# Substitutions in an antibody Fv modelled against AriR

The target was AriR, a two-component-system connector protein from Enterobacter, modelled with this sequence: MSKAMTQQTYNFEALHDKGLAEHFLNAGRHLNGEAEVLGSAIRCILLTGDNLSNKEIILQLIHALEITEEPEACDVIRNTLEIVVGFTRDDI

The starting binder was an antibody Fv, made of heavy and light variable domains: VH: EVQLQQSGAELVRPGASVKLSCTTSGFSITEHYLHWVKQRPEQGLEWIGRLSRNLGERKYDPKFQGKATITVDTSSNTAYLHLSSLTSEDTAVYYCDGSSGLFFLRYWGPGTSVTVSS VL: DIVMTQSPSSLTVTTGEKVTMTCKSSQSLFNPFFLGNSLTWYQQKPGQSPKLLIYWASNRDSGVPDRFTGSGSGTDFTLSISGVQAEDLAVYYCQNYKYSPLTFGAGTKLELK

Co-folded model of the target and the binder:
């Protein structure tokens, strides 16, 4: 099974936040690493059986920052977190 | 298409300094990480350091602290590697390399040969 | 610093043979968030810049032939070439990209008889 399976396992259209989904679907190569990070967070949430929400994504990204040693990846995760927070209302 | 262009070969005397350039096309230098890698025939590949996209941060292998300095001119999409107090151990090919953010050096420049004649 | 140990230092083979080379890191390169190992293989042909071959230990870059297979996890990684061709003459480097400073193995030189 080659690399073609990893990015295609998760669909950003499954996100309840359609603005967030469109932001990543339309970004192309400008957010290539951030899209992969978001896909990884979605995978983690779905594997645990939790509901997919922006707040759960934020928690996964915070956890990812705690366990990721790769310096460039940390920067990309932080940027992804910033984007998701920007689409997230305080009461939702 | 992403491409990296590097400055031409340098022949220098011991004790001098050189400034190597790397110009990016197909992406803004501020959108990707730019790394410098040294290669001597007997030593293989050595990572010198990187210029981070988001904060303009420079990180270096401690072995190159004081030897190498990375600077950038964002208006020309050009990064520079400054090498000081050159010795015969600095004779090598120096690559600039681009990373799109995760886990590998995808784009490699053609390399700049630096020869420090004793 | 993470030490990357490649073995053997060189291989001499005939075209069509299978080649296996190893790369060991002094610490685990596994990242549980990405479910992958931050280990990269590069191919450097004579007179050329290195070229990305395998990323995340097992993913071939675009355009890399199927005969190249990366495997392994944690600290032990393998690059295999099934049916070596003349164009595969190169030095193969593994790289740690989990821990700073980024470090390379010393390389495995593939030579043809």
């Amino acid at each position: 099974m080659s690399k073609a399976m990893t990015q295609q396992t998760y669909n950003f259209e499954a996100l309840h936040d359609k603005g967030l989904a469109e932001h990543f679907l339309n970004a192309g190569r400008h957010l290539n690493g951030e899209a992969e990070v978001l896909g990884s967070a979605i995978r983690c949430i779905l594997l645990t059986g939790d509901n997919l929400s922006n707040k759960e994504i934020i928690l996964q990204l915070i956890h990812a920052l705690e366990i990721t040693e790769e310096p460039e990846a940390c920067d990309v995760i932080r940027n992804t977190l910033e984007i998701v927070v920007g689409f997230t209302r305080d009461d939702i | 298409e992403v491409q990296l262009q590097q400055s031409g070969a340098e022949l220098v005397r011991p004790g001098a300094s050189v400034k190597l350039s790397c110009t990016t096309s197909g992406f803004s230098i501020t959108e990707h990480y730019l790394h410098w890698v040294k290669q001597r025939p007997e030593q293989g590949l050595e990572w010198i350091g990187r210029l981070s996209r988001n904060l303009g941060e420079r990180k270096y292998d401690p072995k190159f602290q004081g030897k190498a300095t990375i600077t950038v001119d964002t208006s020309s999409n050009t990064a520079y590697l400054h090498l000081s107090s050159l010795t015969s151990e600095d004779t090598a090919v120096y690559y600039c390399d681009g990373s799109s953010g995760l886990f590998f050096l995808r784009y490699w420049g053609p390399g700049t040969s630096v020869t420090v004649s004793s | 610093d993470i030490v990357m140990t490649q073995s053997p230092s060189s291989l001499t083979v005939t075209t069509g043979e299978k080649v296996t080379m190893t790369c060991k890191s002094s610490q685990s390169l596994f990242n549980p968030f990405f479910l992958g190992n931050s280990l990269t293989w590069y191919q450097q042909k004579p007179g050329q810049s290195p070229k990305l071959l395998i990323y995340w230990a097992s993913n071939r870059d675009s355009g890399v032939p199927d005969r190249f297979t990366g495997s392994g996890s944690g600290t032990d990684f393998t690059l295999s070439i099934s049916g070596v061709q003349a164009e595969d003459l190169a030095v193969y480097y593994c790289q740690n990209y989990k821990y700073s400073p980024l470090t390379f193995g010393a390389g495995t030189k593939l030579e043809l008889k």

Binder residues carry the prefix H: or L: for their chain, and unprefixed residues belong to the target. Numbering is sequential along each chain, without an antibody scheme. All structures and binding changes were computed, and none was measured at the bench.

## The site

The site was mostly helical and combined a hydrophobic patch with an acidic stretch. From CDR-L1, L:Phe33 and L:Phe34 covered the patch, which included Val37, Ala41, Ala64, Ala73 and Ile77. Beside them, H:Leu102 of CDR-H3 lay against Glu36, Ala73 and Val76.

The acidic stretch ran from Glu69 and Glu70, in a loop, to Glu72 and Asp75 in the following helix. Glu70 was held by L:Asn31, L:Ser38 and L:Lys98, while Glu72 formed hydrogen bonds with H:His35 and H:Ser99.

## Candidate 1: H:S52T + H:L102Y + L:K98R

Together, H:S52T + H:L102Y + L:K98R were predicted to weaken binding greatly relative to the start. H:Ser52 in CDR-H2 had no consistent target contact, but H:Leu102 sat against the helices, and L:Lys98 in CDR-L3 held Glu70 through a salt bridge and a backbone hydrogen bond. Larger side chains may have disturbed either spot. The candidate could not be placed reliably on the target, and no single substitution could be blamed.

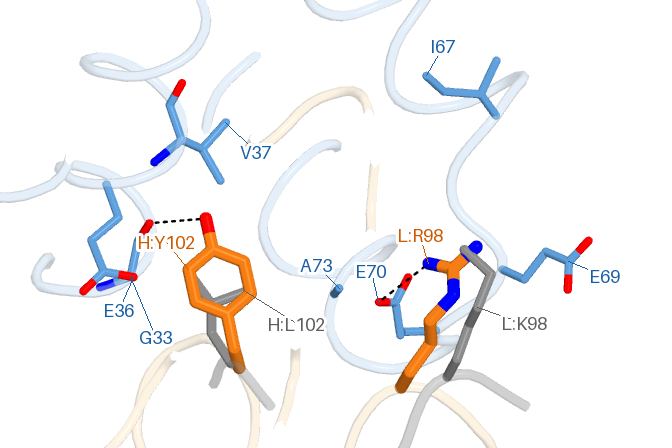
H:L102Y and L:K98R are shown near Glu36, Glu70 and Ala73, with old side chains in gray, new ones in orange and target residues in blue. In every panel, a dashed line is a polar contact in that particular model; the text goes by what most predictions agree on, which may be fewer bonds.

## Candidate 2: H:Y33N

H:Y33N was predicted to strengthen binding. In CDR-H1, the tyrosine had rested against Glu72 and Asp75. Asparagine gave up Asp75 but stayed against Glu72 and added a hydrogen bond to it. An amide is a good donor to a carboxylate, which may explain the gain in this setting. This became the best design so far.

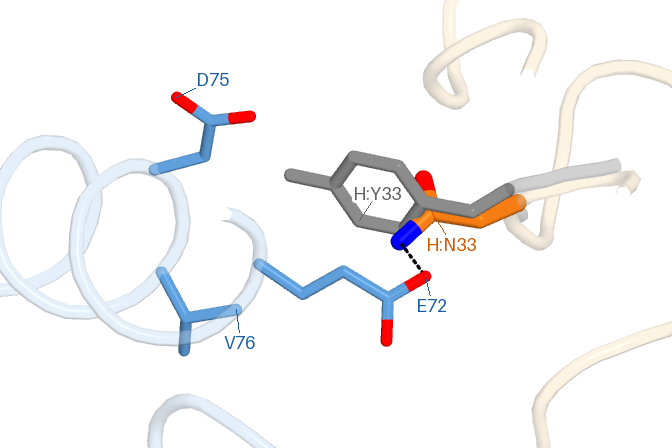
H:Y33N is shown with Glu72, Asp75 and Val76.

## Candidate 3: H:N33R

H:N33R brought a large predicted loss. Locally, arginine looked attractive, forming a salt bridge with Asp75 and hydrogen bonds to the backbone of Pro71 and Glu72. Elsewhere, the light chain gained some contact, but H:Arg50 left Glu72 and H:Leu102 left Gly33 and Glu36. Accommodating the long side chain may have shifted the binder at a cost greater than the new bonds repaid. H:Asn33 stayed.

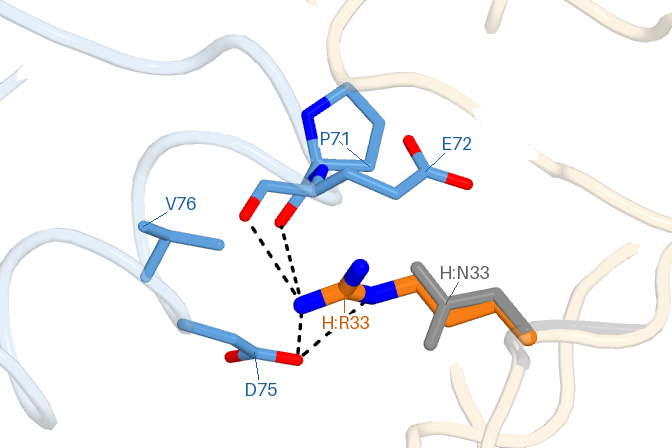
H:N33R is shown near Pro71, Glu72 and Asp75, with the earlier binder superimposed on the new pose.

## Candidate 4: L:P32A + L:S38R + L:Y97L

The candidate carrying L:P32A + L:S38R + L:Y97L was expected to be a much weaker binder and was dropped. In CDR-L1, L:Pro32 had touched Ile67 and L:Ser38 had hydrogen-bonded to Glu70, which L:Tyr97 of CDR-L3 only grazed. No dependable arrangement of the complex emerged. Crowding around Glu70 was a plausible cause, although the three effects could not be separated.

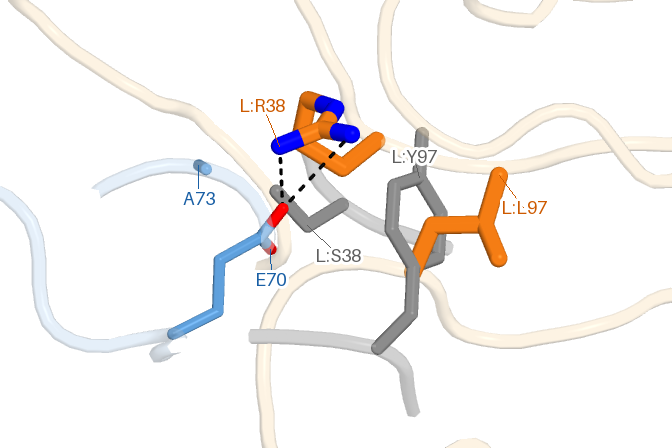
L:S38R and L:Y97L are shown beside Glu70 and Ala73.

## Candidate 5: H:F27M + L:K98V

H:F27M + L:K98V was expected to hurt badly. H:Phe27 in CDR-H1 had only brushed Arg29, whereas L:Lys98 had lain along Glu69 and Glu70. Valine is short, branched and uncharged, so it could not reproduce the salt bridge to Glu70. That made it the likelier culprit, but it was not tried alone, and the new binding geometry was uncertain. Neither substitution was kept.

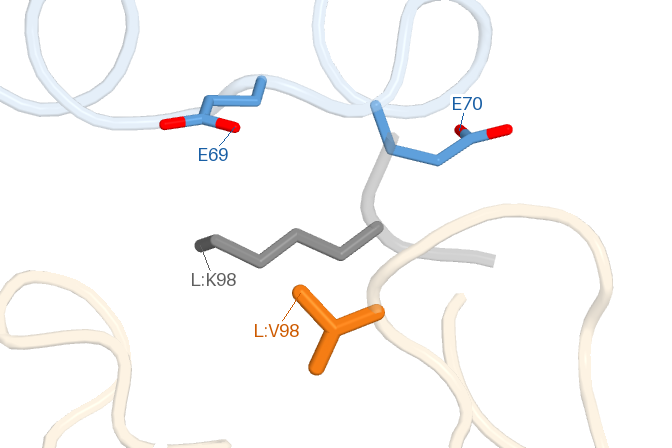
L:K98V is shown with Glu69 and Glu70.

## Candidate 6: L:L102Y

L:L102Y was predicted to weaken binding. This CDR-L3 leucine had made no lasting contact, and tyrosine reached Pro71 and Glu72. However, H:Ser99 lost its hydrogen bond to Glu72, and H:Leu102 lost touch with Glu36. The added ring apparently displaced more useful interactions than it supplied, and leucine was retained.

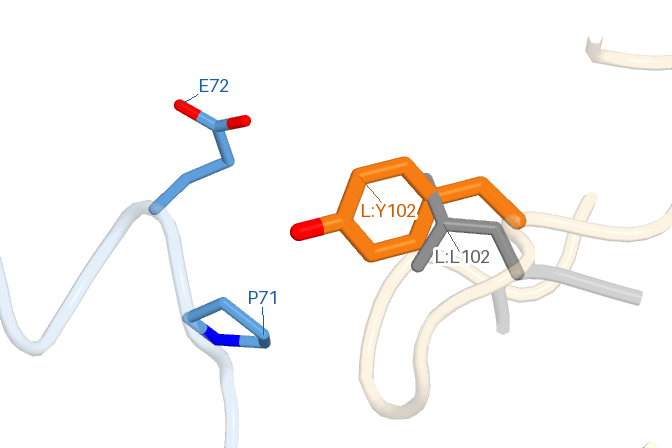
L:L102Y is shown with Pro71 and Glu72.

## Candidate 7: H:S52N + H:L102V + L:S38N

A large predicted loss followed H:S52N + H:L102V + L:S38N, and the set was discarded. H:Ser52 had only skimmed Asp75, but H:Leu102 had contacted Gly33, Glu36, Val37 and Val76, and L:Ser38 had bonded to Glu70. Valine may have lacked leucine's reach, or asparagine may have fitted poorly in serine's place. The modelled complex was too uncertain to tell.

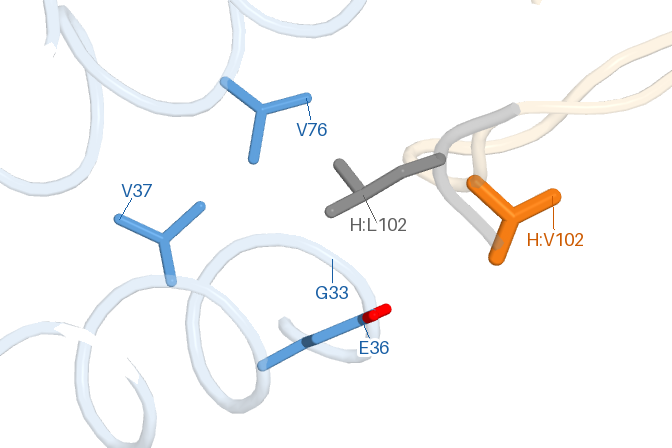
H:L102V is shown among Gly33, Glu36, Val37 and Val76.

## Candidate 8: L:S38R

On its own, L:S38R was predicted to weaken binding severely. Serine had sat against Glu70 and hydrogen-bonded to it, whereas the arginine variant found no convincing position on the target. A positive charge beside a glutamate sounds favorable, but this position probably had room only for a small side chain. The substitution was enough to produce a loss like that of candidate 4, without clearing its partners there. L:Ser38 stayed.

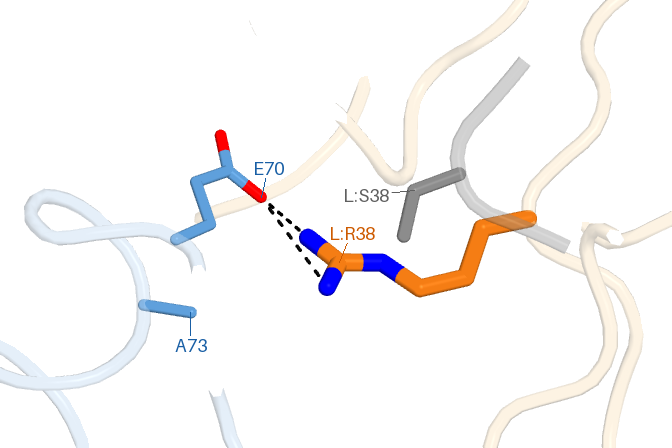
L:S38R is shown with Glu70 and Ala73.

## Candidate 9: L:Y99L

L:Y99L was expected to hurt. Leucine at this CDR-L3 position still touched Glu69, as tyrosine had. Nearby, though, L:Lys98 lost its salt bridge to Glu70, and L:Asn31 no longer nestled against that residue. The cost therefore seemed indirect, arising from a looser hold on the acidic loop. Tyrosine was kept.

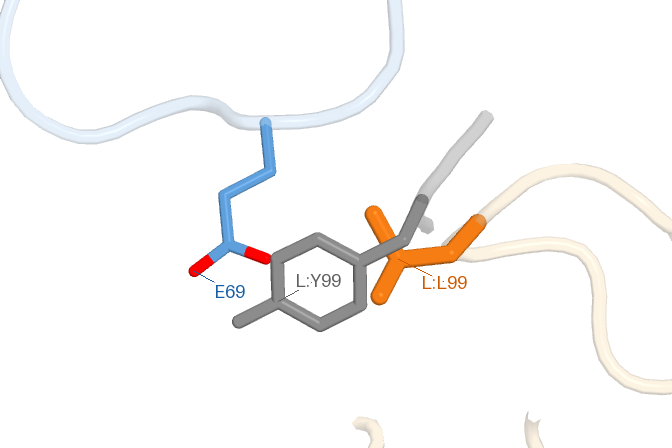
L:Y99L is shown beside Glu69.

## Candidate 10: H:G101K + H:F103N

With H:G101K + H:F103N, the Fv was expected to be a stronger binder. Both positions flanked H:Leu102 in CDR-H3. Glycine had offered no stable contact, while lysine formed a salt bridge with Glu34 and a hydrogen bond to the backbone of His30. Asparagine kept phenylalanine's contact with Glu70 but gave up Ala73, which L:Phe34 picked up.

The lysine's reach to another acidic residue was an appealing explanation, although neither substitution was isolated. Both joined H:Asn33 in the best design so far.

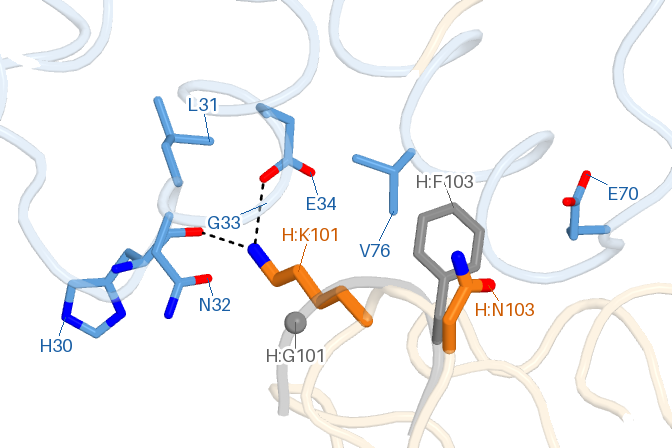
H:G101K + H:F103N is shown near His30, Glu34 and Glu70, with the earlier binder superimposed on the new pose.

## Candidate 11: H:L102Y

H:L102Y alone produced a large predicted loss and was not carried forward. Leucine had fitted against Gly33, Glu36, Ala73 and Val76, and with tyrosine no trustworthy complex was obtained. The longer, rigid ring probably suited this surface between helices poorly, which may also have contributed to the result for candidate 1.

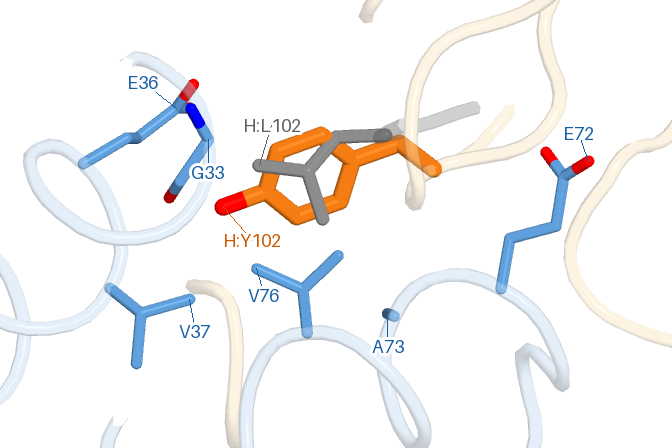
H:L102Y is shown near Gly33, Glu36, Ala73 and Val76, with the variant superimposed on the earlier design's pose.

## Candidate 12: H:N33Y + L:G36K + L:K98R

H:N33Y + L:G36K + L:K98R gave a predicted gain. The restored H:Tyr33 lay against Pro71, Glu72 and Asp75, replacing asparagine's hydrogen bond to Glu72 with bonds to Asp75 and the Pro71 backbone. In CDR-L1, L:Lys36 formed a salt bridge with the target's Glu36, where glycine had had no regular partner. L:Arg98 exchanged lysine's close contact with the loop and backbone bond to Glu70 for a Glu70 salt bridge and a hydrogen bond to the Ile67 backbone.

The surroundings adjusted too. H:Arg50 moved from Glu72 and Asp75 to Pro71, H:His35 lost its bond to Glu72, L:Phe33 reached Ile77, and L:Tyr97 met Pro71.

Better charge matching may have helped, but the credit belonged to the set. Tyrosine had fared worse than asparagine earlier, so it either suited its new surroundings or was carried by its partners. All three substitutions entered the best design so far.

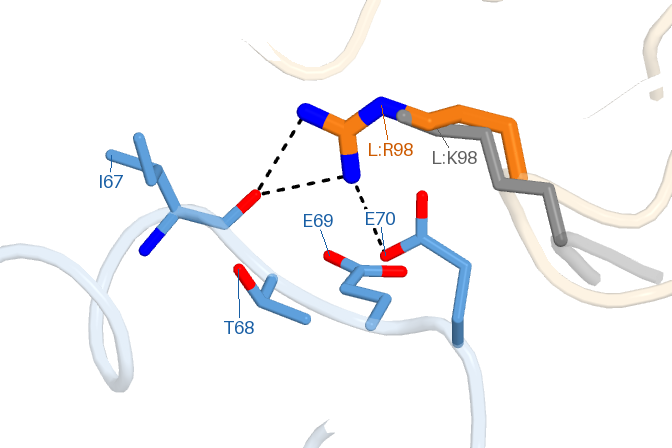
L:K98R is shown with Ile67, Thr68, Glu69 and Glu70.

## Candidate 13: H:G56S + H:L102Y + H:L105P

Binding was predicted to weaken sharply with H:G56S + H:L102Y + H:L105P. Neither H:Gly56 in CDR-H2 nor H:Leu105 in CDR-H3 had made persistent target contact, and the candidate's placement was unresolved. Replacing H:Leu102 with tyrosine was already suspect, and proline may additionally have distorted the loop by restricting its backbone. None was kept.

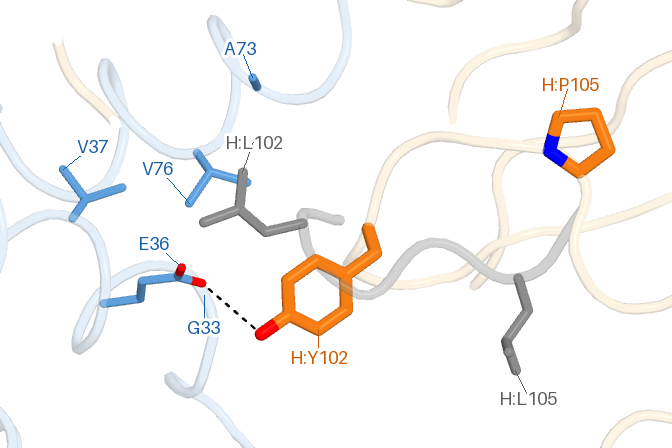
H:L102Y and H:L105P are shown with Gly33, Glu36, Ala73 and Val76.

## Candidate 14: H:Y33L + H:N103G

H:Y33L + H:N103G was expected to make a far weaker binder. Leucine touched only Glu72 and lacked the hydroxyl for tyrosine's bonds to Pro71 and Asp75. H:Asn103 by then had no consistent contact, and glycine scarcely reached Glu72.

Some hydrogen bonds appeared elsewhere, including one from H:His35 to Glu72, but H:Arg50 left Pro71, H:Leu102 left Gly33 and L:Phe33 left Ile77. Lost polar contacts, a more flexible CDR-H3, or both could have been responsible. The pair was dropped.

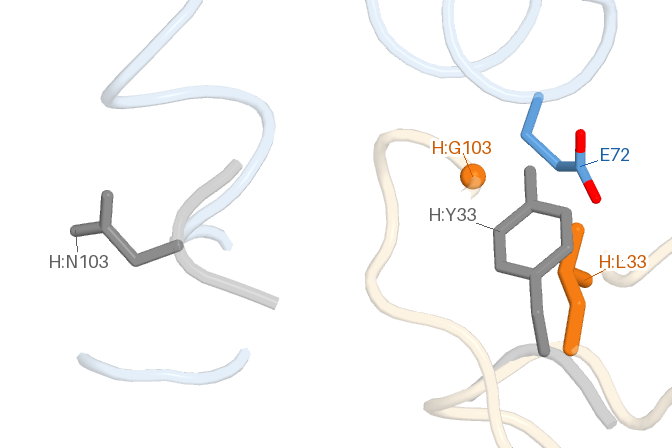
H:Y33L + H:N103G is shown near Glu72, with the earlier binder superimposed on the new pose.

## Candidate 15: H:L102Y

Tried on the updated design, H:L102Y was again expected to hurt, though less severely than before. Tyrosine made only glancing contact with Glu36, giving up leucine's fit against Gly33, Ala73 and Val76. Its neighbor H:Lys101 also lost the bond to the His30 backbone. This supported the inference that the ring could not settle where leucine did, and leucine remained.

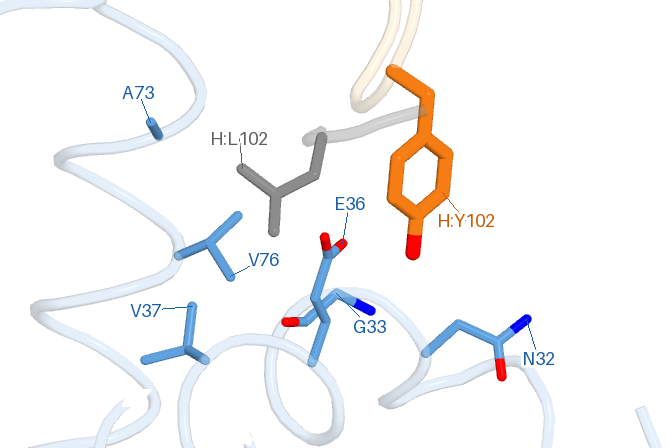
H:L102Y is shown among Gly33, Glu36, Val37, Ala73 and Val76.

## Candidate 16: L:Y99K

L:Y99K left predicted binding essentially unchanged. Lysine lay against Glu69 as tyrosine had, without forming a salt bridge. L:Arg98 gained a backbone hydrogen bond with Glu70, while L:Phe33 lost Ile77. Since tyrosine, leucine and lysine all touched Glu69, their effects on the neighboring hold on Glu70 may have mattered more. The substitution was not adopted.

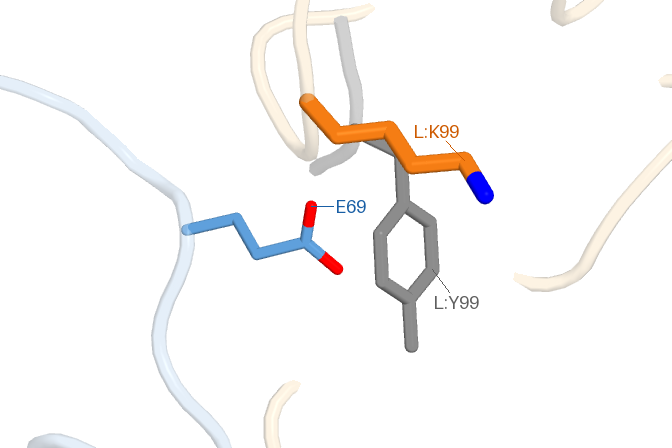
L:Y99K is shown beside Glu69.

## The final design

The best design overall was candidate 12: VH: EVQLQQSGAELVRPGASVKLSCTTSGFSITEHYLHWVKQRPEQGLEWIGRLSRNLGERKYDPKFQGKATITVDTSSNTAYLHLSSLTSEDTAVYYCDGSSKLNFLRYWGPGTSVTVSS VL: DIVMTQSPSSLTVTTGEKVTMTCKSSQSLFNPFFLKNSLTWYQQKPGQSPKLLIYWASNRDSGVPDRFTGSGSGTDFTLSISGVQAEDLAVYYCQNYRYSPLTFGAGTKLELK

It differed from the start by H:G101K + H:F103N + L:G36K + L:K98R, with H:Tyr33 having changed and then returned. It was expected to be a much stronger binder than the starting Fv, although its interface was predicted with only moderate confidence.

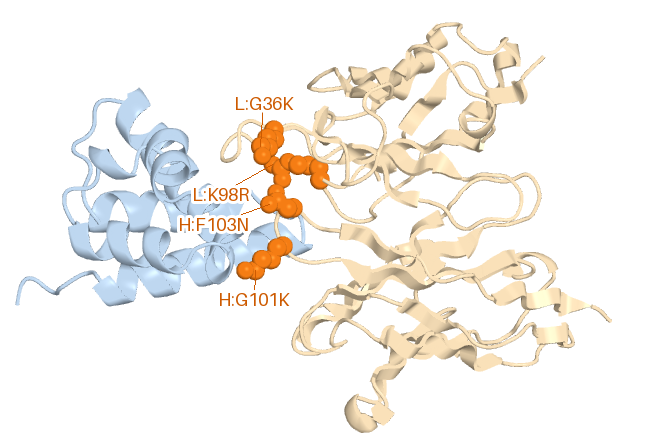
The whole final complex is shown with the target in pale blue, the binder in pale orange and the side chains that differ from the start as orange spheres.

## What this target wants from a binder

The predictions favored a hydrophobic center surrounded by partners for acidic residues. L:Phe33 and L:Phe34 covered the patch around Val37 and Ile77, though neither was varied. H:Leu102 supplied a medium-sized aliphatic side chain between the helices, and every candidate that replaced it fared worse.

Around that center, the favored design placed long, positive side chains within reach of glutamates: H:Lys101 at Glu34, L:Lys36 at Glu36 and L:Arg98 at Glu70. Each arrived with other substitutions, so its individual value remained an inference. Glu70 also took hydrogen bonds from the small, polar L:Ser38 and L:Asn31, and Glu72 from H:Ser99 and L:Tyr97. Heavy position 33 did best with a neutral hydrogen-bonding residue, asparagine or tyrosine depending on context, and light position 99 accepted tyrosine or lysine.

The predictions argued against tyrosine at position 102 of either chain, arginine at heavy 33 or light 38, and leucine at light 99. Removing the charge at light 98 was also suspect. Even on this acidic surface, added charge or bulk was favored only where the hydrophobic fit and the hold on Glu70 survived.